# A strand edge and its neighbouring loops on excinuclease ABC subunit B

An isoleucine projects from a loop just ahead of an exposed β-strand in excinuclease ABC subunit B from Rhodobacterales. The 93-residue minibinder considered here gathers side chains around that isoleucine and lays a strand of its own along the target's.

Target sequence: MTLRAPLILIAAMAPTMGQAWSFSPDPICTLTHQADAAEIAITYDDSLPEYALFITLRQGEWPASASFEMTFQGGIPVTIGTTRHVISADGATLSVRDRGFGNVLDGIEFNAGLAALAGGARVTADTRDAAEAVQAFRACPADIPALS

Starting binder sequence: MSKVKVKFPVPEEIREQGVKEAVAEFDKETGELKIILRYIPGLDFSIYIISKEDLEKYGITFSEKTLTDPDLDIFDLLDELKERVREKRKEER

The two are predicted to dock like this:
Amino acid sequence: MTLRAPLILIAAMAPTMGQAWSFSPDPICTLTHQADAAEIAITYDDSLPEYALFITLRQGEWPASASFEMTFQGGIPVTIGTTRHVISADGATLSVRDRGFGNVLDGIEFNAGLAALAGGARVTADTRDAAEAVQAFRACPADIPALS
Amino acid sequence: MSKVKVKFPVPEEIREQGVKEAVAEFDKETGELKIILRYIPGLDFSIYIISKEDLEKYGITFSEKTLTDPDLDIFDLLDELKERVREKRKEER
Repeated sequence: MTLRAPLILIAAMAPTMGQAWSFSPDPICTLTHQADAAEIAITYDDSLPEYALFITLRQGEWPASASFEMTFQGGIPVTIGTTRHVISADGATLSVRDRGFGNVLDGIEFNAGLAALAGGARVTADTRDAAEAVQAFRACPADIPALS
Repeated sequence: MSKVKVKFPVPEEIREQGVKEAVAEFDKETGELKIILRYIPGLDFSIYIISKEDLEKYGITFSEKTLTDPDLDIFDLLDELKERVREKRKEER
């Protein structure tokens, strides 16, 4: 008769970066995603009002670029571009601000992946699970369910 | 000429959202639909490239006749595409 000692399963908190799109209503409406190479954040501040996109590299710097583009694939493919992006002083964060982000949000919601491109640098992210978080973000600051 | 291009009026409501120009192009040989929106400020353009395979996947029949139909509203077509994606996702759950 062999008794197996119960294994104590320590739930190792493996870093699960870049898997889910998260929404938070506080302090302002914020949609975030941890991609492999970067953090992607989209904010809406209703007091301005203004949308902003931030893509912060984990390592390195965004090269200087005359243009910034996002491509979305796997649903309703779309390419969105601008020349009004800003690169932070430390070079790590690329940002875009505007009063409307409907096309960016549609790109994320209705596709399976995105790529953000400037000056030969490229950041990719999976968007397959983003739809619920995007819907919550669109409804913010109105009544919406909190998503993790 | 394999490509047919039509410029669409931009309704006032959509112009107030920043869209200045809407053009669609259909390639008769590949079945590809391209929709180009230009606007200022913000992200300065959106270019949709919707393949024949994508149109068929979403159950949308599109041809040169569809593109040149005076009753076509390209913005309603984009809304329809979004709704078809939502429906497809519900079927897969």

All structures and effects on binding described here are computed, not measured.

The isoleucine is target I76. At the start it meets Y48 from the binder's fourth strand and L81, K82 and V85 from its fourth helix. The backbones of binder F45 and I47 pair with target G81 and T79. Below, target residues are always marked as such, and all others belong to the binder. Each variant is made from, and compared with, the best design so far, called the incumbent.

## The paired strands and the adjoining helix

With F45D/S46E/Y48F/L81V, predicted affinity falls sharply. In the incumbent, F45 rests on target G81, S46 hydrogen-bonds to target N103, and Y48 and L81 cover target I76. The variant has no reliable modelled pose. Burying new carboxylates along the strand may be costly, but no edit is tested separately.

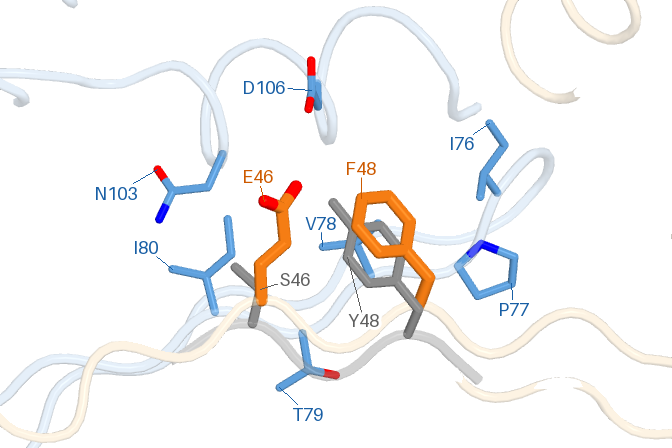
S46E and Y48F near target I76, V78 and N103, with old side chains in gray, new ones in orange and target residues in blue. Each close-up shows one of several predicted models, with close polar atoms joined by dashes; the discussion ignores those that don't recur across predictions.

D44V/S46Q is expected to enhance affinity and becomes the incumbent. In the loop before the strand, valine gives up the aspartate's hydrogen bonds to target G81 and T83. Glutamine trades the serine's bond to target N103 for contact with target V78 and I80. The added packing may offset the lost polar contacts, though either edit could carry the gain.

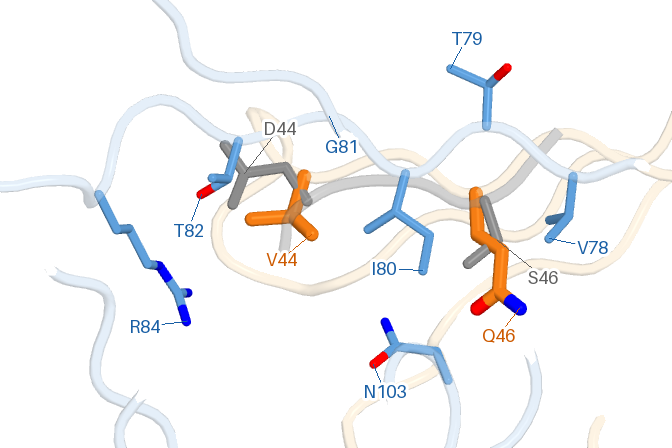
D44V and S46Q beside target V78, I80, T82 and N103.

The helix edits K82M/V85T bring a large fall in predicted affinity. K82 and V85 both lie against target I76 and F110, and the lysine forms a salt bridge with target D106. The variant cannot be placed with confidence, plausibly because methionine removes the charge while threonine brings a hydroxyl to a nonpolar patch.

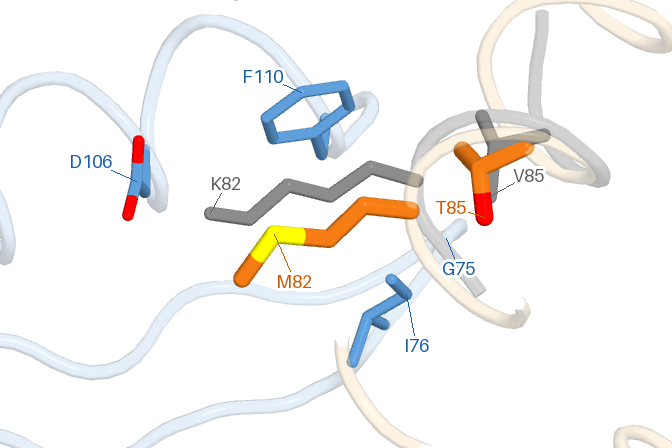
K82M and V85T with target I76, D106 and F110.

Q46S/D76E leaves predicted affinity about level, and the incumbent stays. Serine touches target N103 in place of target V78 and I80, while binder position 76, in the fourth helix, has no lasting contact either way. Y48 gains a hydrogen bond to target D106 but, like K82, loses contact with target I76. These exchanges may roughly cancel.

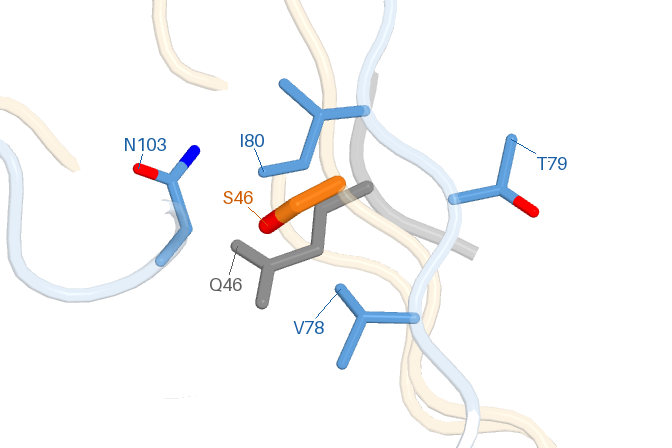
Q46S near target V78, I80 and N103.

Y39D/Q46I/Y48Q/L81S is expected to reduce affinity greatly. D39, on the third strand, gains a salt bridge with target R84, and I46 contacts target I80 and N103. However, Q48 no longer reaches target I76, and position 81 now offers that isoleucine only a small polar side chain. Poorer nonpolar cover there is a likely cost.

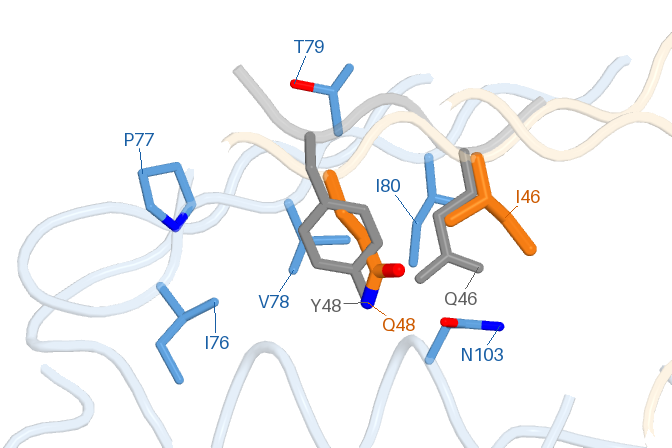
Q46I and Y48Q opposite target I76, V78, I80 and N103.

## The loop leading into the strand

Predicted affinity rises with P41R/F45I, and both edits are carried forward. Neither proline nor arginine at loop position 41 holds a steady contact, and I45 keeps the backbone bond to target G81. The contacts do not explain the gain.

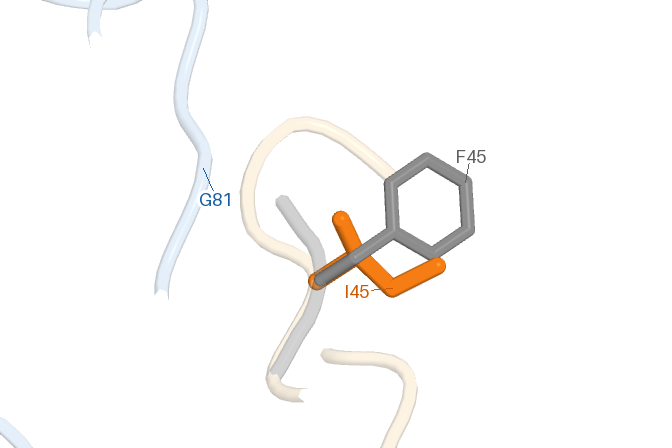
F45I next to target G81.

For L43Y/L81Y, predicted affinity falls steeply. In the incumbent, L43 only grazes target residues 81 to 83, whereas L81 sits against target I76. No dependable pose emerges for the variant. A bulky ring may crowd the helix contact, although the loop edit could also contribute.

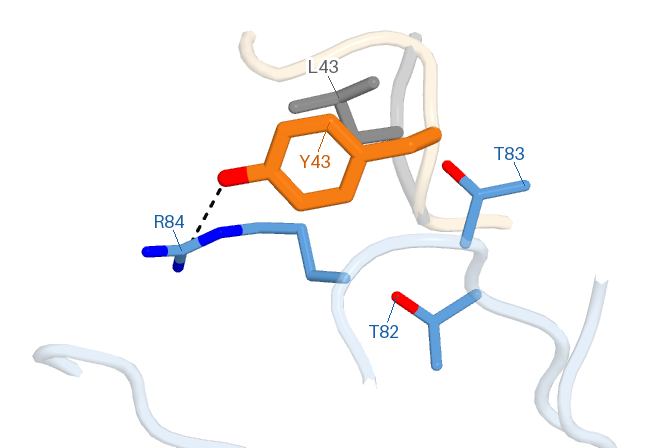
L43Y near target T82, T83 and R84.

V44I/D54N/V85L/R89N is expected to reduce affinity by a wide margin. I44 reaches target R84, and L85 adds contact with target G75. Against this, position 54 in the second helix loosens from target P77, K82 leaves target I76, and N89 lacks the arginine's hydrogen bonds to the backbone of target E109 and N111. The larger aliphatic groups apparently cannot make up the difference.

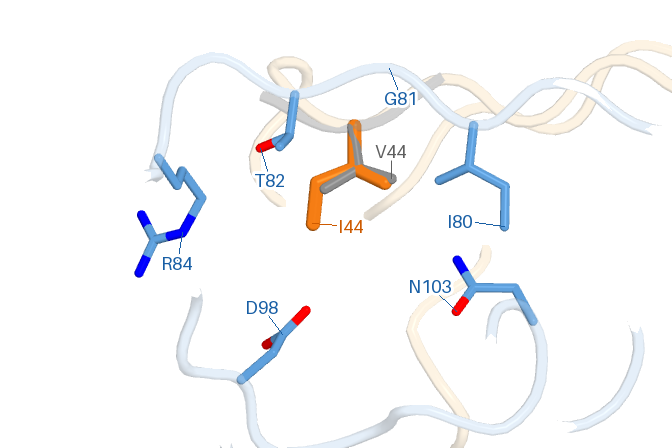
V44I among target I80, T82, R84 and N103.

L43E/R86T makes little difference to predicted affinity and is not kept. Glutamate skims the target much as leucine does. In the helix, threonine loses the salt bridge to target E109 and most of the contact with target F110, which suggests that R86 contributes little here.

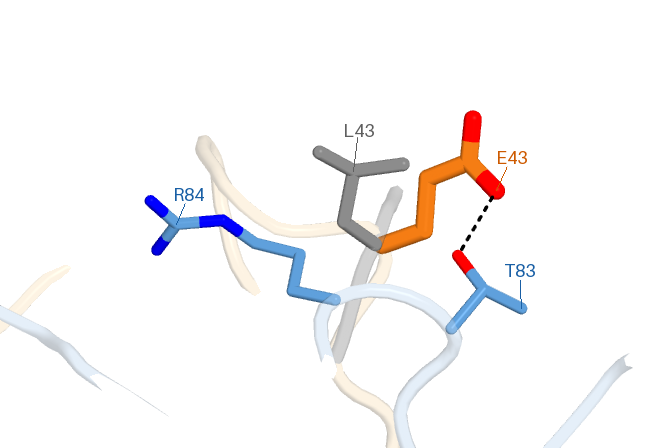
L43E beside target T83 and R84.

With I36G/V44D/I45F/Q46S, predicted affinity rises, giving a new incumbent. The last three edits restore starting residues: D44 hydrogen-bonds to target T82 and pairs with the charge of target R84, F45 lies on target G81, and S46 bonds to target N103.

The loop also sits differently. G42 gains backbone bonds to target D98 and G100, and L43 now occupies a pocket formed by target I80, V96, F101 and V104. G36, on the third strand, makes no steady target contact. It may help the loop settle indirectly, but its effect is not isolated.

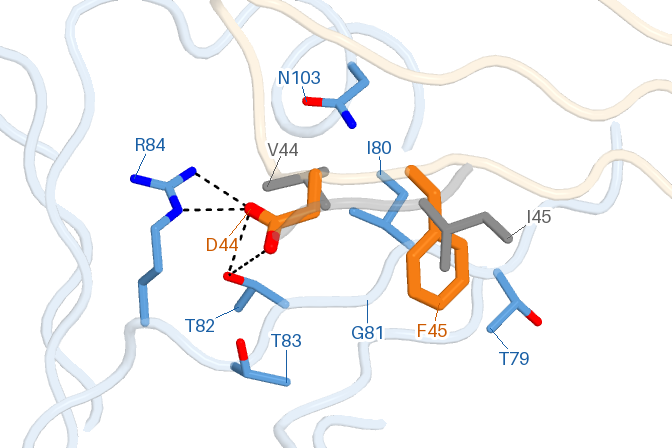
V44D and I45F along target G81, T82 and R84.

Predicted affinity falls markedly for F26Y/R41P/L67I/R93K. Of these positions, only 41 engages the target, and proline gives up the arginine's contact with target R99. G42 loses its bonds to target D98 and G100, and L43 parts from target V96. A displaced loop is a reasonable explanation, though the other edits could affect the fold.

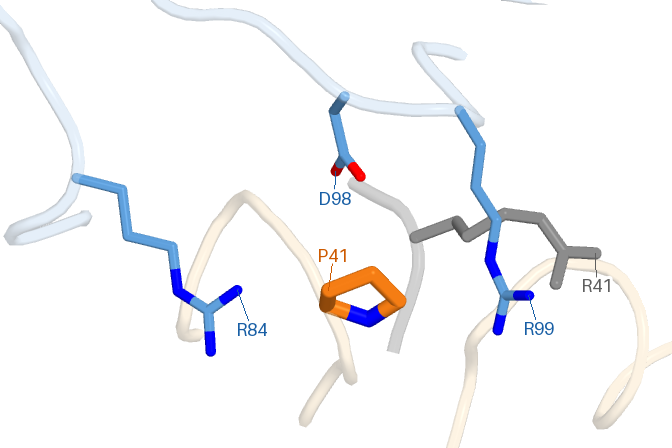
R41P near target R84, D98 and R99, with the old binder superimposed on the new pose.

## The nonpolar pocket and the flanks of the strand

I40W/L43I/F45V/Y48Q is expected to reduce affinity severely. I43 retains the pocket contacts, and W40 finds no stable partner on the target. The visible losses lie along the strand: V45 no longer rests on target G81, Q48 leaves target I76, and I49 loses its backbone bond to target P77. Filling the pocket seems insufficient when the strand is less well seated.

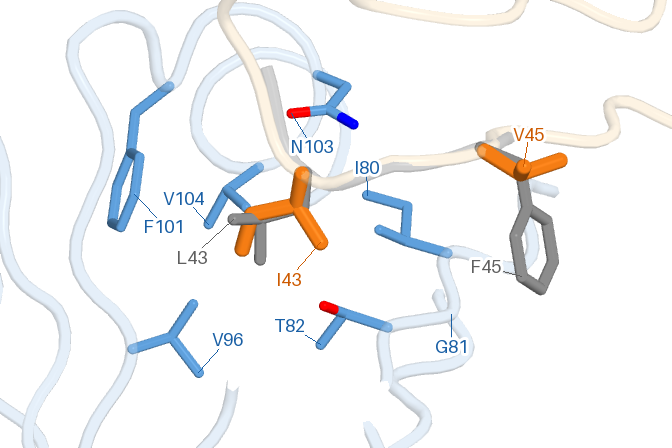
L43I and F45V with target I80, G81, V96, F101 and V104.

L43V/I47N lowers predicted affinity. The shorter valine keeps only target I80 from the pocket, and G42 lets go of target D98 and G100. N47 preserves the backbone bond to target T79. An underfilled pocket is a plausible cause, as is asparagine's weaker preference for strands.

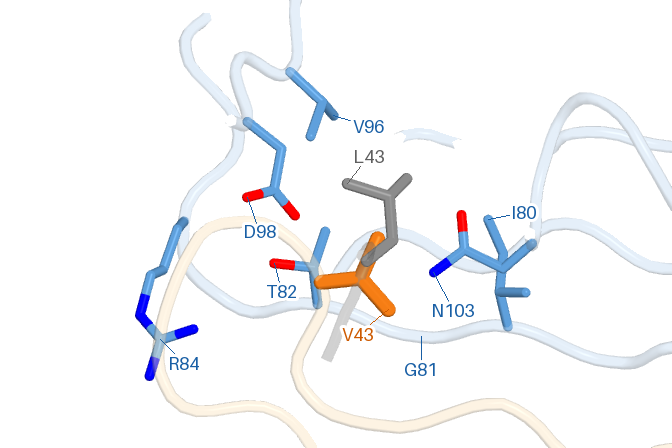
L43V near target I80, V96 and N103.

A large fall in predicted affinity follows L43Y/S46F. Tyrosine lies outside the pocket, against target T83, and the loop loses contacts with target D98 and R99. F46 spreads over target V78, I80 and N103 but cannot supply the serine's hydrogen bond. Both rings may be too large for the incumbent's arrangement.

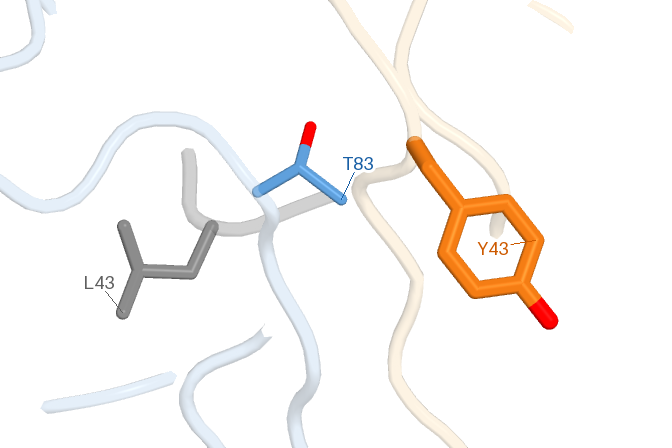
L43Y beside target T83, with the old binder overlaid on the new pose.

F45R/Y48R is expected to reduce affinity strongly. The arginines preserve the contacts of the aromatic residues, and R48 adds a salt bridge with target D106. Yet S46 loses its bond to target N103, and I49 its bond to target P77. Flexible, charged side chains may support the strand pairing less well than rings do.

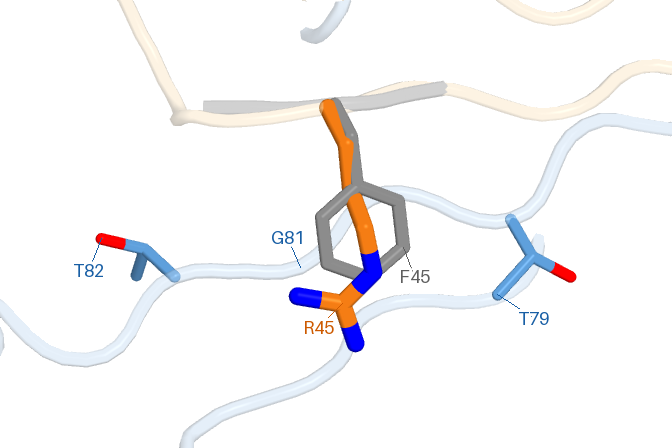
F45R over target T79, G81 and T82.

With S46W/K82Y, predicted affinity falls far below the incumbent's. Tryptophan covers target V78, I80 and N103, and tyrosine still touches target I76, D106 and F110. However, the serine's hydrogen bond and the lysine's salt bridge are gone, and L43 loses its hold on target V96 and N103. Bulk appears to be a poor substitute for these polar pairings.

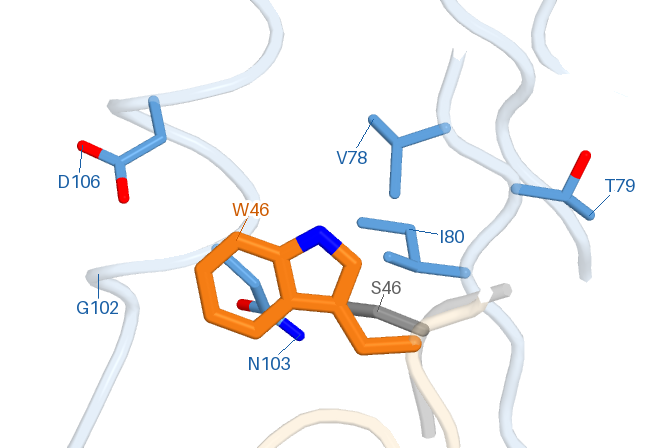
S46W against target V78, I80 and N103.

## The loop's contacts around target G100

G42L/F45W/R86K/R89L is expected to reduce affinity substantially. L42 touches target G100 and F101 and bonds to target N103, but forfeits the glycine's backbone bonds to target R84, D98 and G100. W45 and K86 keep the earlier contacts, while L89 disengages from the target. The losses at positions 42 and 89 are the likeliest causes, since leucine has neither glycine's backbone freedom nor arginine's side-chain donors.

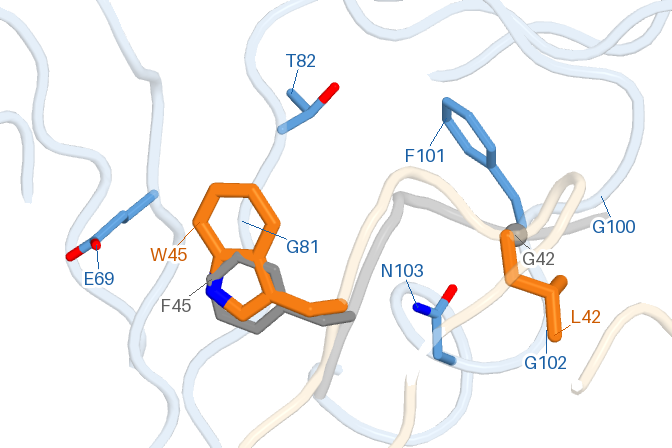
F45W and G42L near target G81, T82, G100 and F101.

Predicted affinity falls with R41F/L43H. Position 41 moves from target R99 to target R84, and histidine rests on target T83, outside the pocket. G42 loses its bonds to target D98 and G100, and D44 approaches the like charge of target D98. The pattern again suggests an unseated loop.

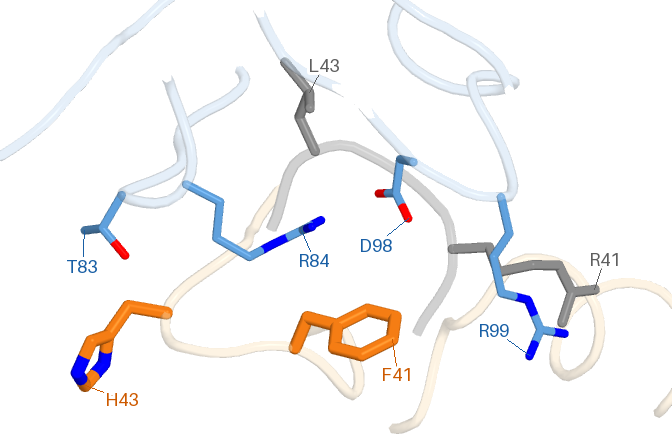
L43H and R41F near target T83, R84, D98 and R99, with the old binder superimposed on the new pose.

## The interface as a whole

The best design is the incumbent established by I36G/V44D/I45F/Q46S.

Final binder sequence: MSKVKVKFPVPEEIREQGVKEAVAEFDKETGELKIGLRYIRGLDFSIYIISKEDLEKYGITFSEKTLTDPDLDIFDLLDELKERVREKRKEER

It differs from the start only by I36G/P41R, yet its predicted affinity is far higher. Positions 44 to 46 change and change back, each time in a favored variant, so their preferences may depend on the surrounding residues.

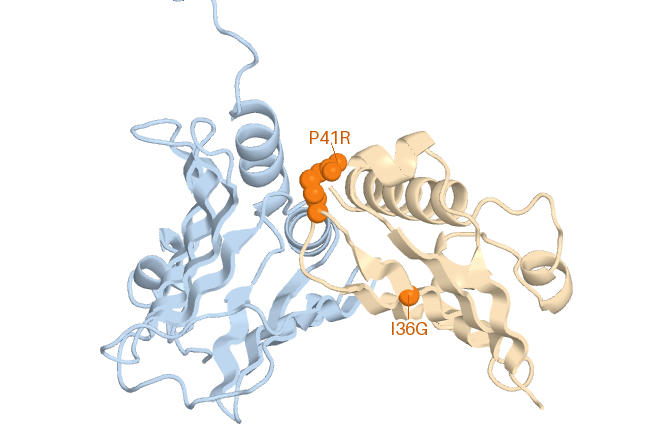
The final complex, with the target in pale blue, the binder in pale orange and side chains that differ from the start as orange spheres.

The predictions favor a binder strand whose positions 45, 47 and 49 pair with the backbone of target G81, T79 and P77. Around target I76 and F110, they favor tyrosine at 48 and aliphatic side chains at 81 and 85. Lysine at 82 complements target D106, and arginine at 89 reaches the backbone of target E109 and N111. In the loop, the favored combination is arginine at 41, glycine at 42, leucine at 43 to fill the nonpolar pocket, and aspartate at 44 facing target R84. Phenylalanine or isoleucine can serve at 45, and serine or glutamine at 46.

The predictions disfavor variants with charges at 45, large rings at 46, polar replacements around target I76, or loop edits that draw position 43 out of its pocket. Because every variant combines edits, these preferences remain inferences. Across the series, an added salt bridge or a larger side chain does not rescue predicted affinity when backbone pairing or close nonpolar contact is lost.